# Substitutions in a minibinder against a bacterial monooxygenase

The starting design is a helical minibinder of 93 residues, with no reliably defined position on its target, a bacterial antibiotic biosynthesis monooxygenase.

Target sequence: MYGLIAKLTAVPNKREELIKILEEGTKNMPGCRSYILAKDAADENVVWVTEIWDRAESHDASLSLATVKDSVARAKPLIAGFEKVAVTNPVGGVGFPSAS

Starting binder: SVRRRAERIYAKLREELERVLEEAGEDEEKFERLAKEAIDRELAKLDELLERNGIRYLSQEYMNYVIPLGAVLAKAKQRFERRIRRAMGLDPQ

Structure prediction before any mutation:
Amino acid sequence: MYGLIAKLTAVPNKREELIKILEEGTKNMPGCRSYILAKDAADENVVWVTEIWDRAESHDASLSLATVKDSVARAKPLIAGFEKVAVTNPVGGVGFPSAS
Amino acid sequence: SVRRRAERIYAKLREELERVLEEAGEDEEKFERLAKEAIDRELAKLDELLERNGIRYLSQEYMNYVIPLGAVLAKAKQRFERRIRRAMGLDPQ
């Protein structure tokens, strides 16, 4: 499996709107096993995105989906910071997504 | 160069947001609407510039060019919020 951990910094007072846009645009992505948005507990502008994909190629293909492109276009003006913190190979844990 | 052209886009947005700040006064809904229109215009220009120069969509390099545009907007929003706080008597001078 292919995992991504990213840190997004929203423009002031736009974190909730950014989360809503990303949540709407990521509902139906082939090969996506988990897509979790979390508010940073200390910085009111920071959103954490934790993704699990069956394969890296599924993640790359998702960037061409019309719904993802539309959501990214709406999200871009709300983003003041972006960092791909880690690429991972998820292996298990409580809540770990299964193929069934 | 791509950097010089991107810097002109950032400068243009700063200029447009100065006008938005003047036009909106204390009207938050108007500020948000006009500011969104301004960044949408400049983001479209930046997307075209980056695509033309082979910078892959949503790559780290792509995002590194996009983030400063968002930072320009963030500064304008901070200035608008400071104006509102002063108008409410919450920010001593």

All structures and binding effects here are computed predictions rather than laboratory measurements. Each mutant is made from, and compared with, the template, meaning the best design so far. Residues belong to the binder unless marked as the target's.

## Leu43Lys and Ala74Trp

Leu43 lies in helix 2 and Ala74 in helix 3, neither with known contacts. Is binding stronger or weaker with lysine and tryptophan there?

Prediction: Weaker. The mutant's placement remains uncertain, so contacts cannot explain the loss.

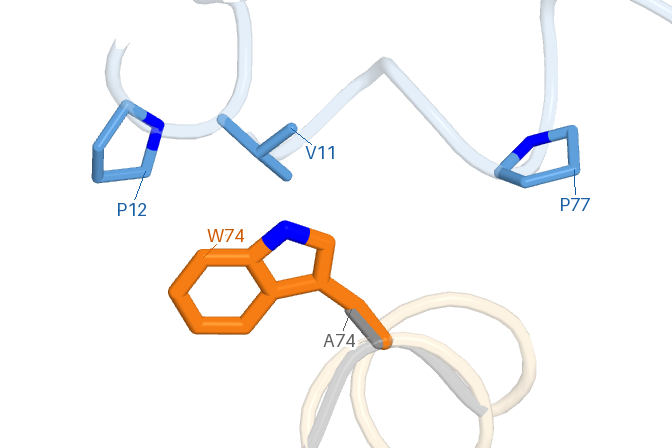
Ala74Trp, overlaid on the mutant's pose, with the old side chain gray, the new one orange, and target Val11, Pro12 and Pro77 blue. In every panel, a dashed line is a polar contact in that particular model; the text follows the consensus of the predictions, so the two can differ.

## Tyr62Pro and Gly70Ala

Both positions lie in helix 3, without defined partners. Would these substitutions hurt binding?

Prediction: Yes, they should hurt. No dependable pose emerges. Proline may disrupt the helix, but its effect cannot be separated from alanine's.

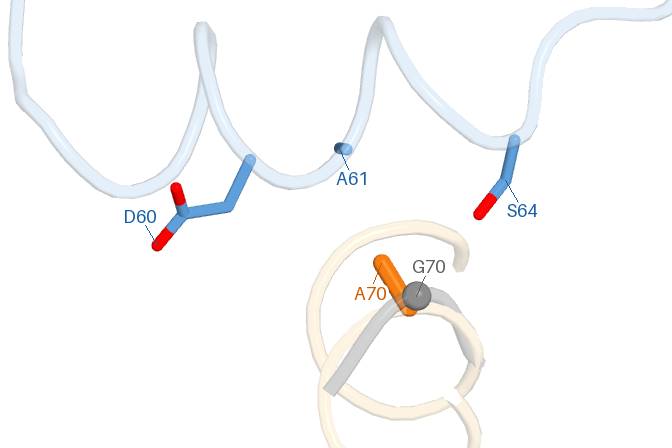
Gly70Ala, overlaid on the mutant's pose, with target Asp60, Ala61 and Ser64.

## Gln60Phe

An aromatic ring replaces the amide of Gln60 in helix 3, whose contacts are undefined. What is the verdict?

Prediction: Unfavorable, with weaker binding. The pose stays unresolved, so a need for glutamine's hydrogen bonds is only a possibility.

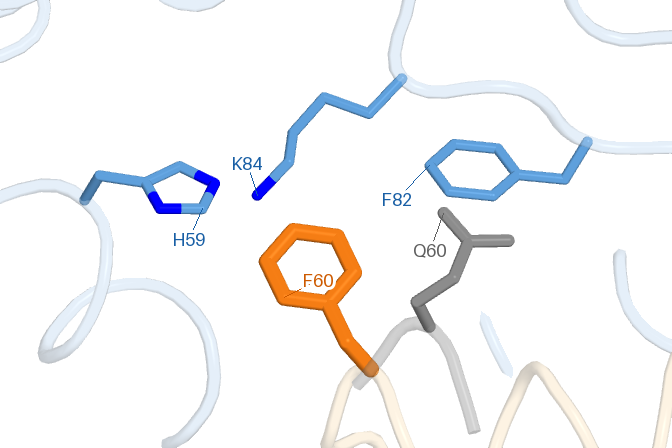
Gln60Phe with target His59, Phe82 and Lys84.

## Ile67Asn

Hydrophobic Ile67 in helix 3, also without established partners, becomes polar asparagine. How does affinity change?

Prediction: Affinity falls. Losing nonpolar surface may matter, though there is no trustworthy pose to show it.

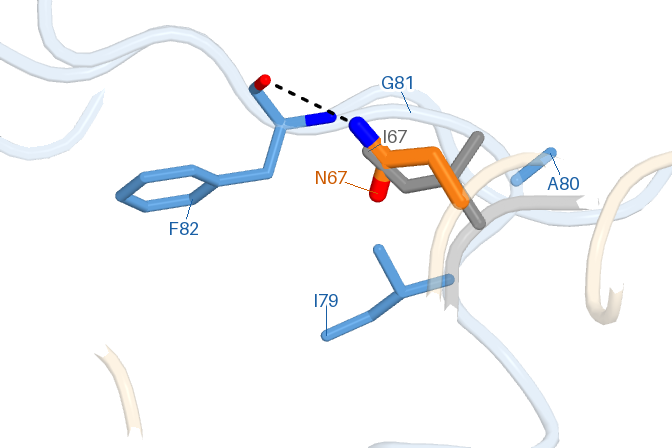
Ile67Asn with target Ile79, Ala80, Gly81 and Phe82.

## Gly70Phe

Gly70 in helix 3 has no side chain to offer the target. Is binding diminished with phenylalanine there?

Prediction: No, it is greatly enhanced. The binder now takes a defined position, with Phe70 against target Lys76 and Pro77. The ring probably anchors it by covering proline and the hydrocarbon part of lysine. Gly70Phe enters the template.

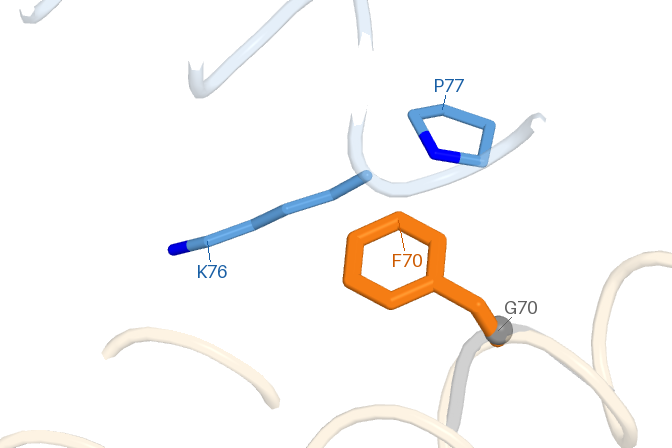
Gly70Phe, overlaid on the mutant's pose, with target Lys76 and Pro77.

## Ser59Glu and Phe70Ala

Loop residue Ser59 grazes target Phe82, while Phe70 covers target Lys76 and Pro77. Does this pair of substitutions strengthen, weaken or preserve binding?

Prediction: It weakens binding greatly. Ala70 keeps only target Pro77. Glu59 and Asp47 gain salt bridges to target Lys84 and Lys76 respectively, and Ile39 and Leu43 settle against target Pro77 and Lys76. These gains may fail to repay the lost ring, although Glu59 could also carry a cost.

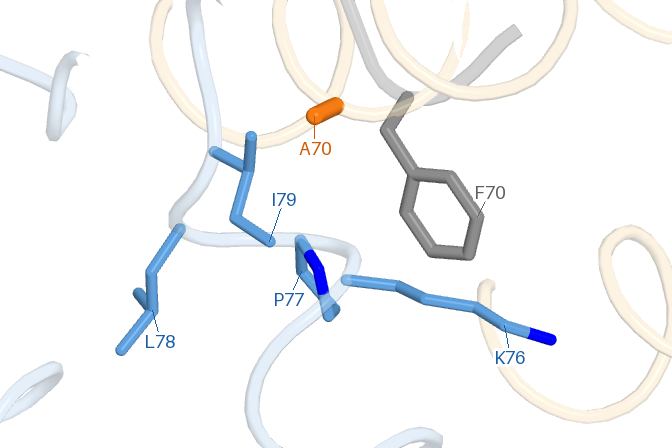
Phe70Ala with target Lys76, Pro77, Leu78 and Ile79.

## Arg56Leu and Gln60Ala

Arg56, in the loop, forms a salt bridge with target Asp60. Gln60 rests on target Phe82 and hydrogen-bonds to the backbone of target Phe82 and Lys84. Is this mutant's binding stronger or weaker?

Prediction: Much weaker. Leu56 meets target Leu63, while Ala60 only brushes target Tyr2, Leu4, Val85 and Val87. Neither side chain can make the former polar bonds, a likely cause of the loss, though their shares are unknown.

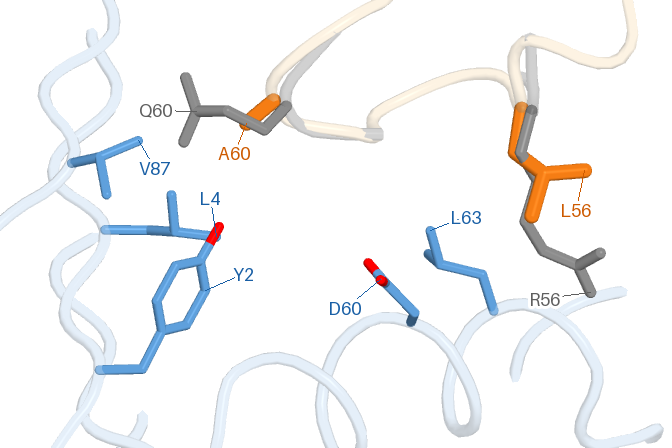
Arg56Leu and Gln60Ala, overlaid on the mutant's pose, with target Tyr2, Leu4, Asp60, Leu63 and Val87.

## Met63Arg

Met63 in helix 3 nestles against target Ile79 and Phe82. Would arginine hurt binding?

Prediction: Yes, severely. The binder can no longer be placed reliably, plausibly because this hydrophobic patch cannot accommodate a charge.

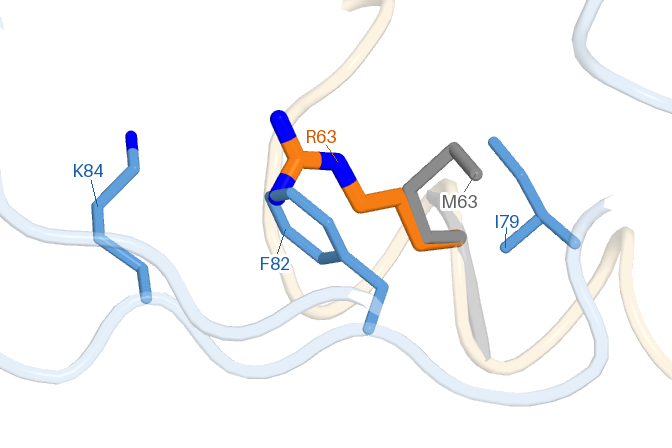
Met63Arg, overlaid on the template's pose, with target Ile79, Phe82 and Lys84.

## Tyr57Glu

Tyr57, in the loop, leans on target Leu63. What is the verdict on glutamate?

Prediction: Indifferent, with no real change in binding. Glu57 forms a salt bridge with target Lys76, while Val66 loses contact with that lysine. Gains and losses may cancel, and the template keeps tyrosine.

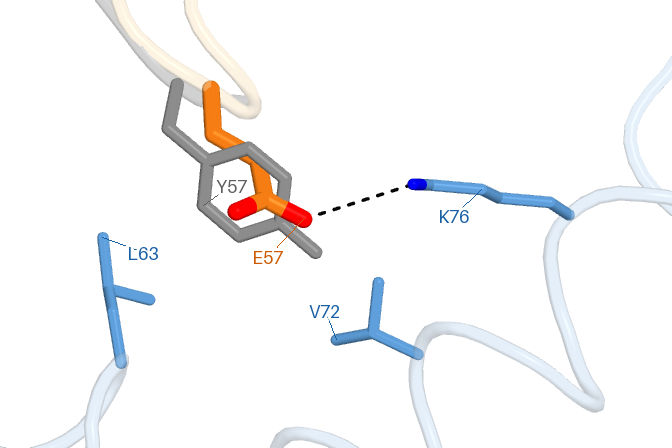
Tyr57Glu with target Leu63, Val72 and Lys76.

## Ala74Arg

Ala74 makes no consistent contact with the target. How does affinity change with arginine?

Prediction: Affinity rises. Arg74 reaches target Val11, although Tyr57 leaves target Leu63. Since valine is nonpolar, arginine's long, flexible chain may matter more than its charge. Tryptophan came paired with Leu43Lys, so it offers no clean comparison. Ala74Arg joins the template.

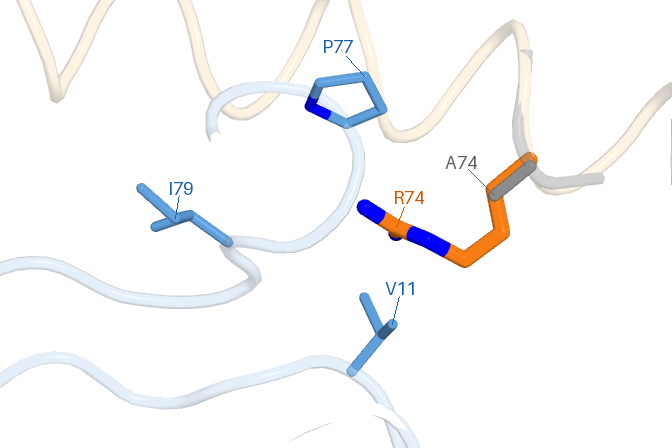
Ala74Arg with target Val11, Pro77 and Ile79.

## Arg56His and Leu58Ala

Arg56 pairs with target Asp60, and its loop neighbor Leu58 touches target Val72. Is binding diminished in this mutant?

Prediction: Yes, diminished. His56 meets target Leu63 in place of the salt bridge. Ala58 still touches target Val72, and Tyr57 picks up target Lys69 and Val72. However, Gln60 loses its hydrogen bond to target Phe82, and Met63 leaves target Ile79. Together, the loop substitutions seem to unsettle helix 3.

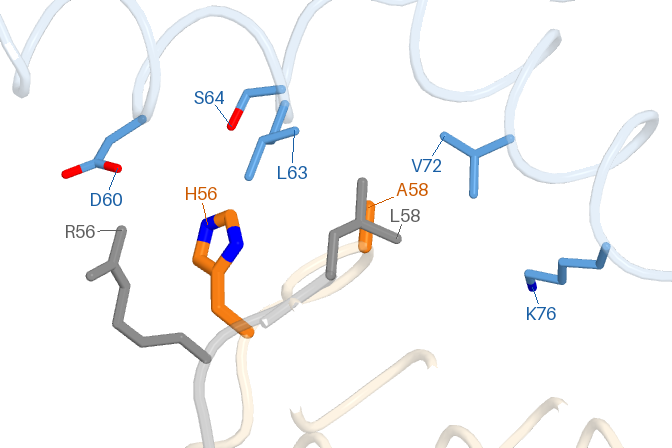
Arg56His and Leu58Ala with target Asp60, Leu63, Ser64, Val72 and Lys76.

## Ile67Glu

Ile67 now lies across target Ile79, Ala80, Gly81 and Phe82. Does glutamate strengthen, weaken or preserve binding?

Prediction: It weakens binding sharply. The binder adopts a different pose, with Glu67 lying against target Lys84 in a salt bridge. Both this and the asparagine result suggest that position 67 needs a hydrophobic side chain.

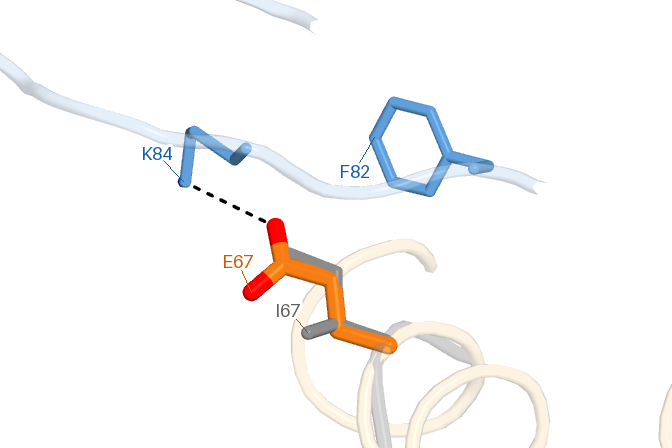
Ile67Glu, overlaid on the mutant's pose, with target Phe82 and Lys84.

## Leu58Trp

Leu58 rests on target Val72. Is binding stronger or weaker with the bulkier tryptophan?

Prediction: Neither; about equal. Trp58 keeps that contact and adds target Leu63, Lys76, Ile79 and Phe82. Tyr57 also meets target Val72 and Lys76, hydrogen-bonding to the latter. The contacts do not explain why nothing is gained, and leucine stays.

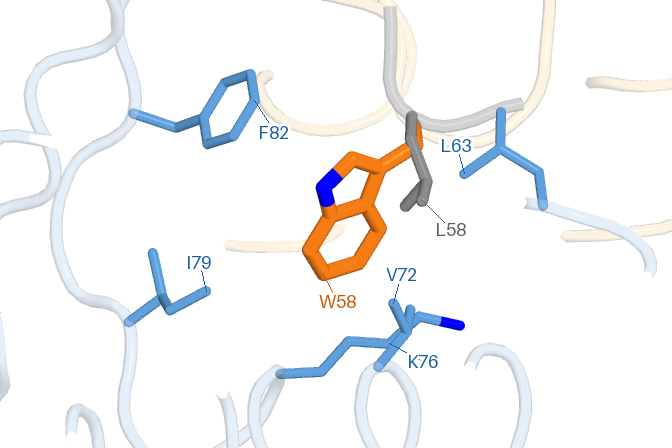
Leu58Trp with target Leu63, Val72, Lys76, Ile79 and Phe82.

## Tyr62Glu

Tyr62 lies along target Lys76 and hydrogen-bonds to it. Would glutamate hurt binding?

Prediction: Yes, badly. The pose becomes uncertain. Although glutamate could attract lysine, it probably cannot replace the ring's surface and the hydroxyl's reach.

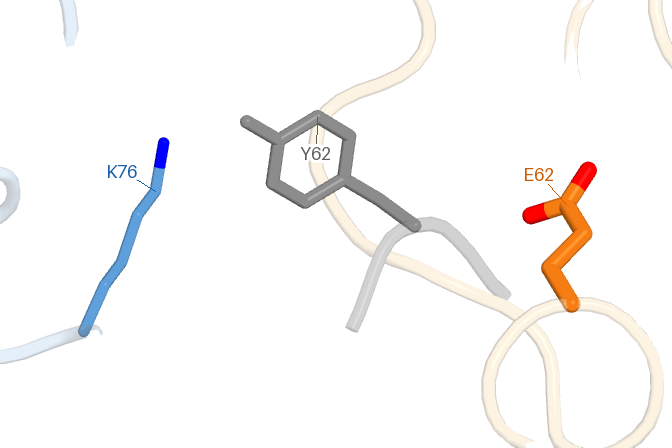
Tyr62Glu, overlaid on the template's pose, with target Lys76.

## Leu43Asp and Lys75Arg

Leu43 only skims target Lys76, and Lys75 in helix 3 has no lasting target partner. What is the verdict on these substitutions?

Prediction: Favorable, with stronger binding. Asp43 and Asp47 both gain salt bridges to target Lys76, and Tyr57 returns to target Leu63. Arg75 finds no regular partner. Charge pairing is the likely reason, consistent with the loss in the mutant carrying Lys43, but neither substitution is tested alone. Both enter the template.

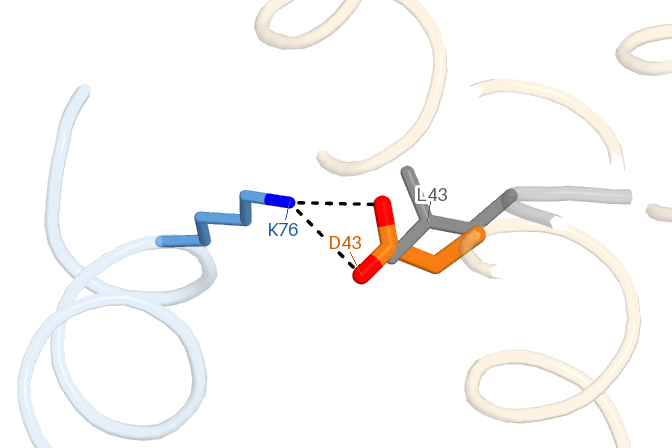
Leu43Asp with target Lys76.

## Met63Ile

Met63 spans target Ile79 and Phe82. How does affinity change with isoleucine, also hydrophobic but branched?

Prediction: Affinity falls. Ile63 retains only target Phe82. Taken with the arginine result, this suggests the site needs both reach and nonpolar character.

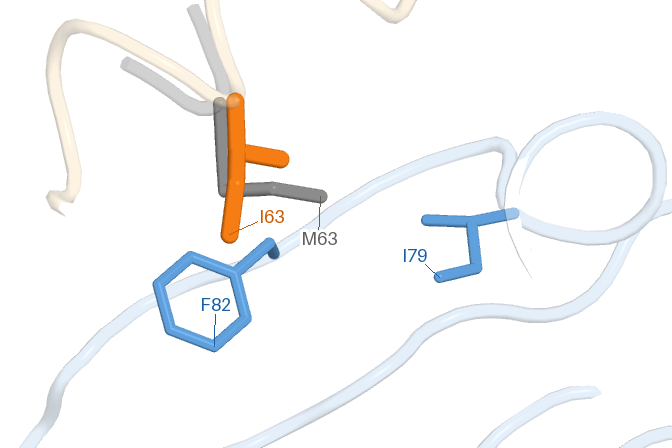
Met63Ile with target Ile79 and Phe82.

## What this target wants from a binder

The best design carries Leu43Asp, Gly70Phe, Ala74Arg and Lys75Arg. It has a well-defined modelled interface and is predicted to bind far better than the start.

Final binder: SVRRRAERIYAKLREELERVLEEAGEDEEKFERLAKEAIDREDAKLDELLERNGIRYLSQEYMNYVIPLFAVLRRAKQRFERRIRRAMGLDPQ

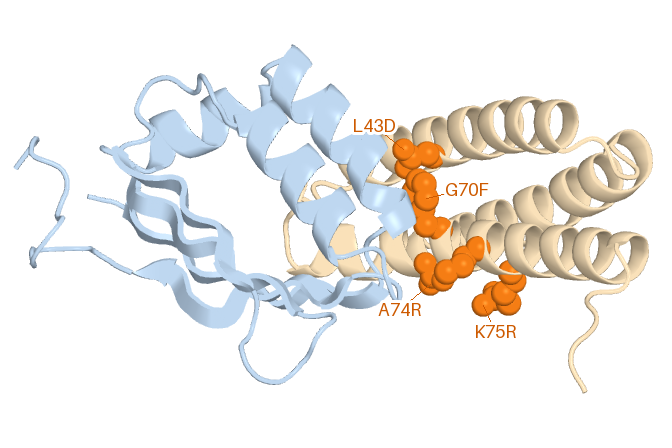
The final complex, with the target pale blue, the binder pale orange, and side chains that differ from the start as orange spheres.

The predictions favor a hydrophobic face on helix 3: an aromatic ring at 70 over target Lys76 and Pro77, with flexible Met63 and nonpolar Ile67 against target Ile79 and Phe82. On either side, Gln60 supplies an amide for the target's strand backbone, and the long Arg74 reaches target Val11.

They also favor surrounding target Lys76 with packing from Tyr62 and Val66, a hydrogen bond from that tyrosine, and acidic side chains at 43 and 47. In the loop, Arg56 appears worth keeping opposite target Asp60, though it is only ever replaced alongside another residue. Positions 57 and 58 tolerate glutamate and tryptophan respectively.

The substitutions to avoid are those that put charge or polarity on the hydrophobic face, shorten Met63, or remove the ring at 62 or 70 or the amide at 60. An added salt bridge or broader contact does not by itself ensure better predicted binding.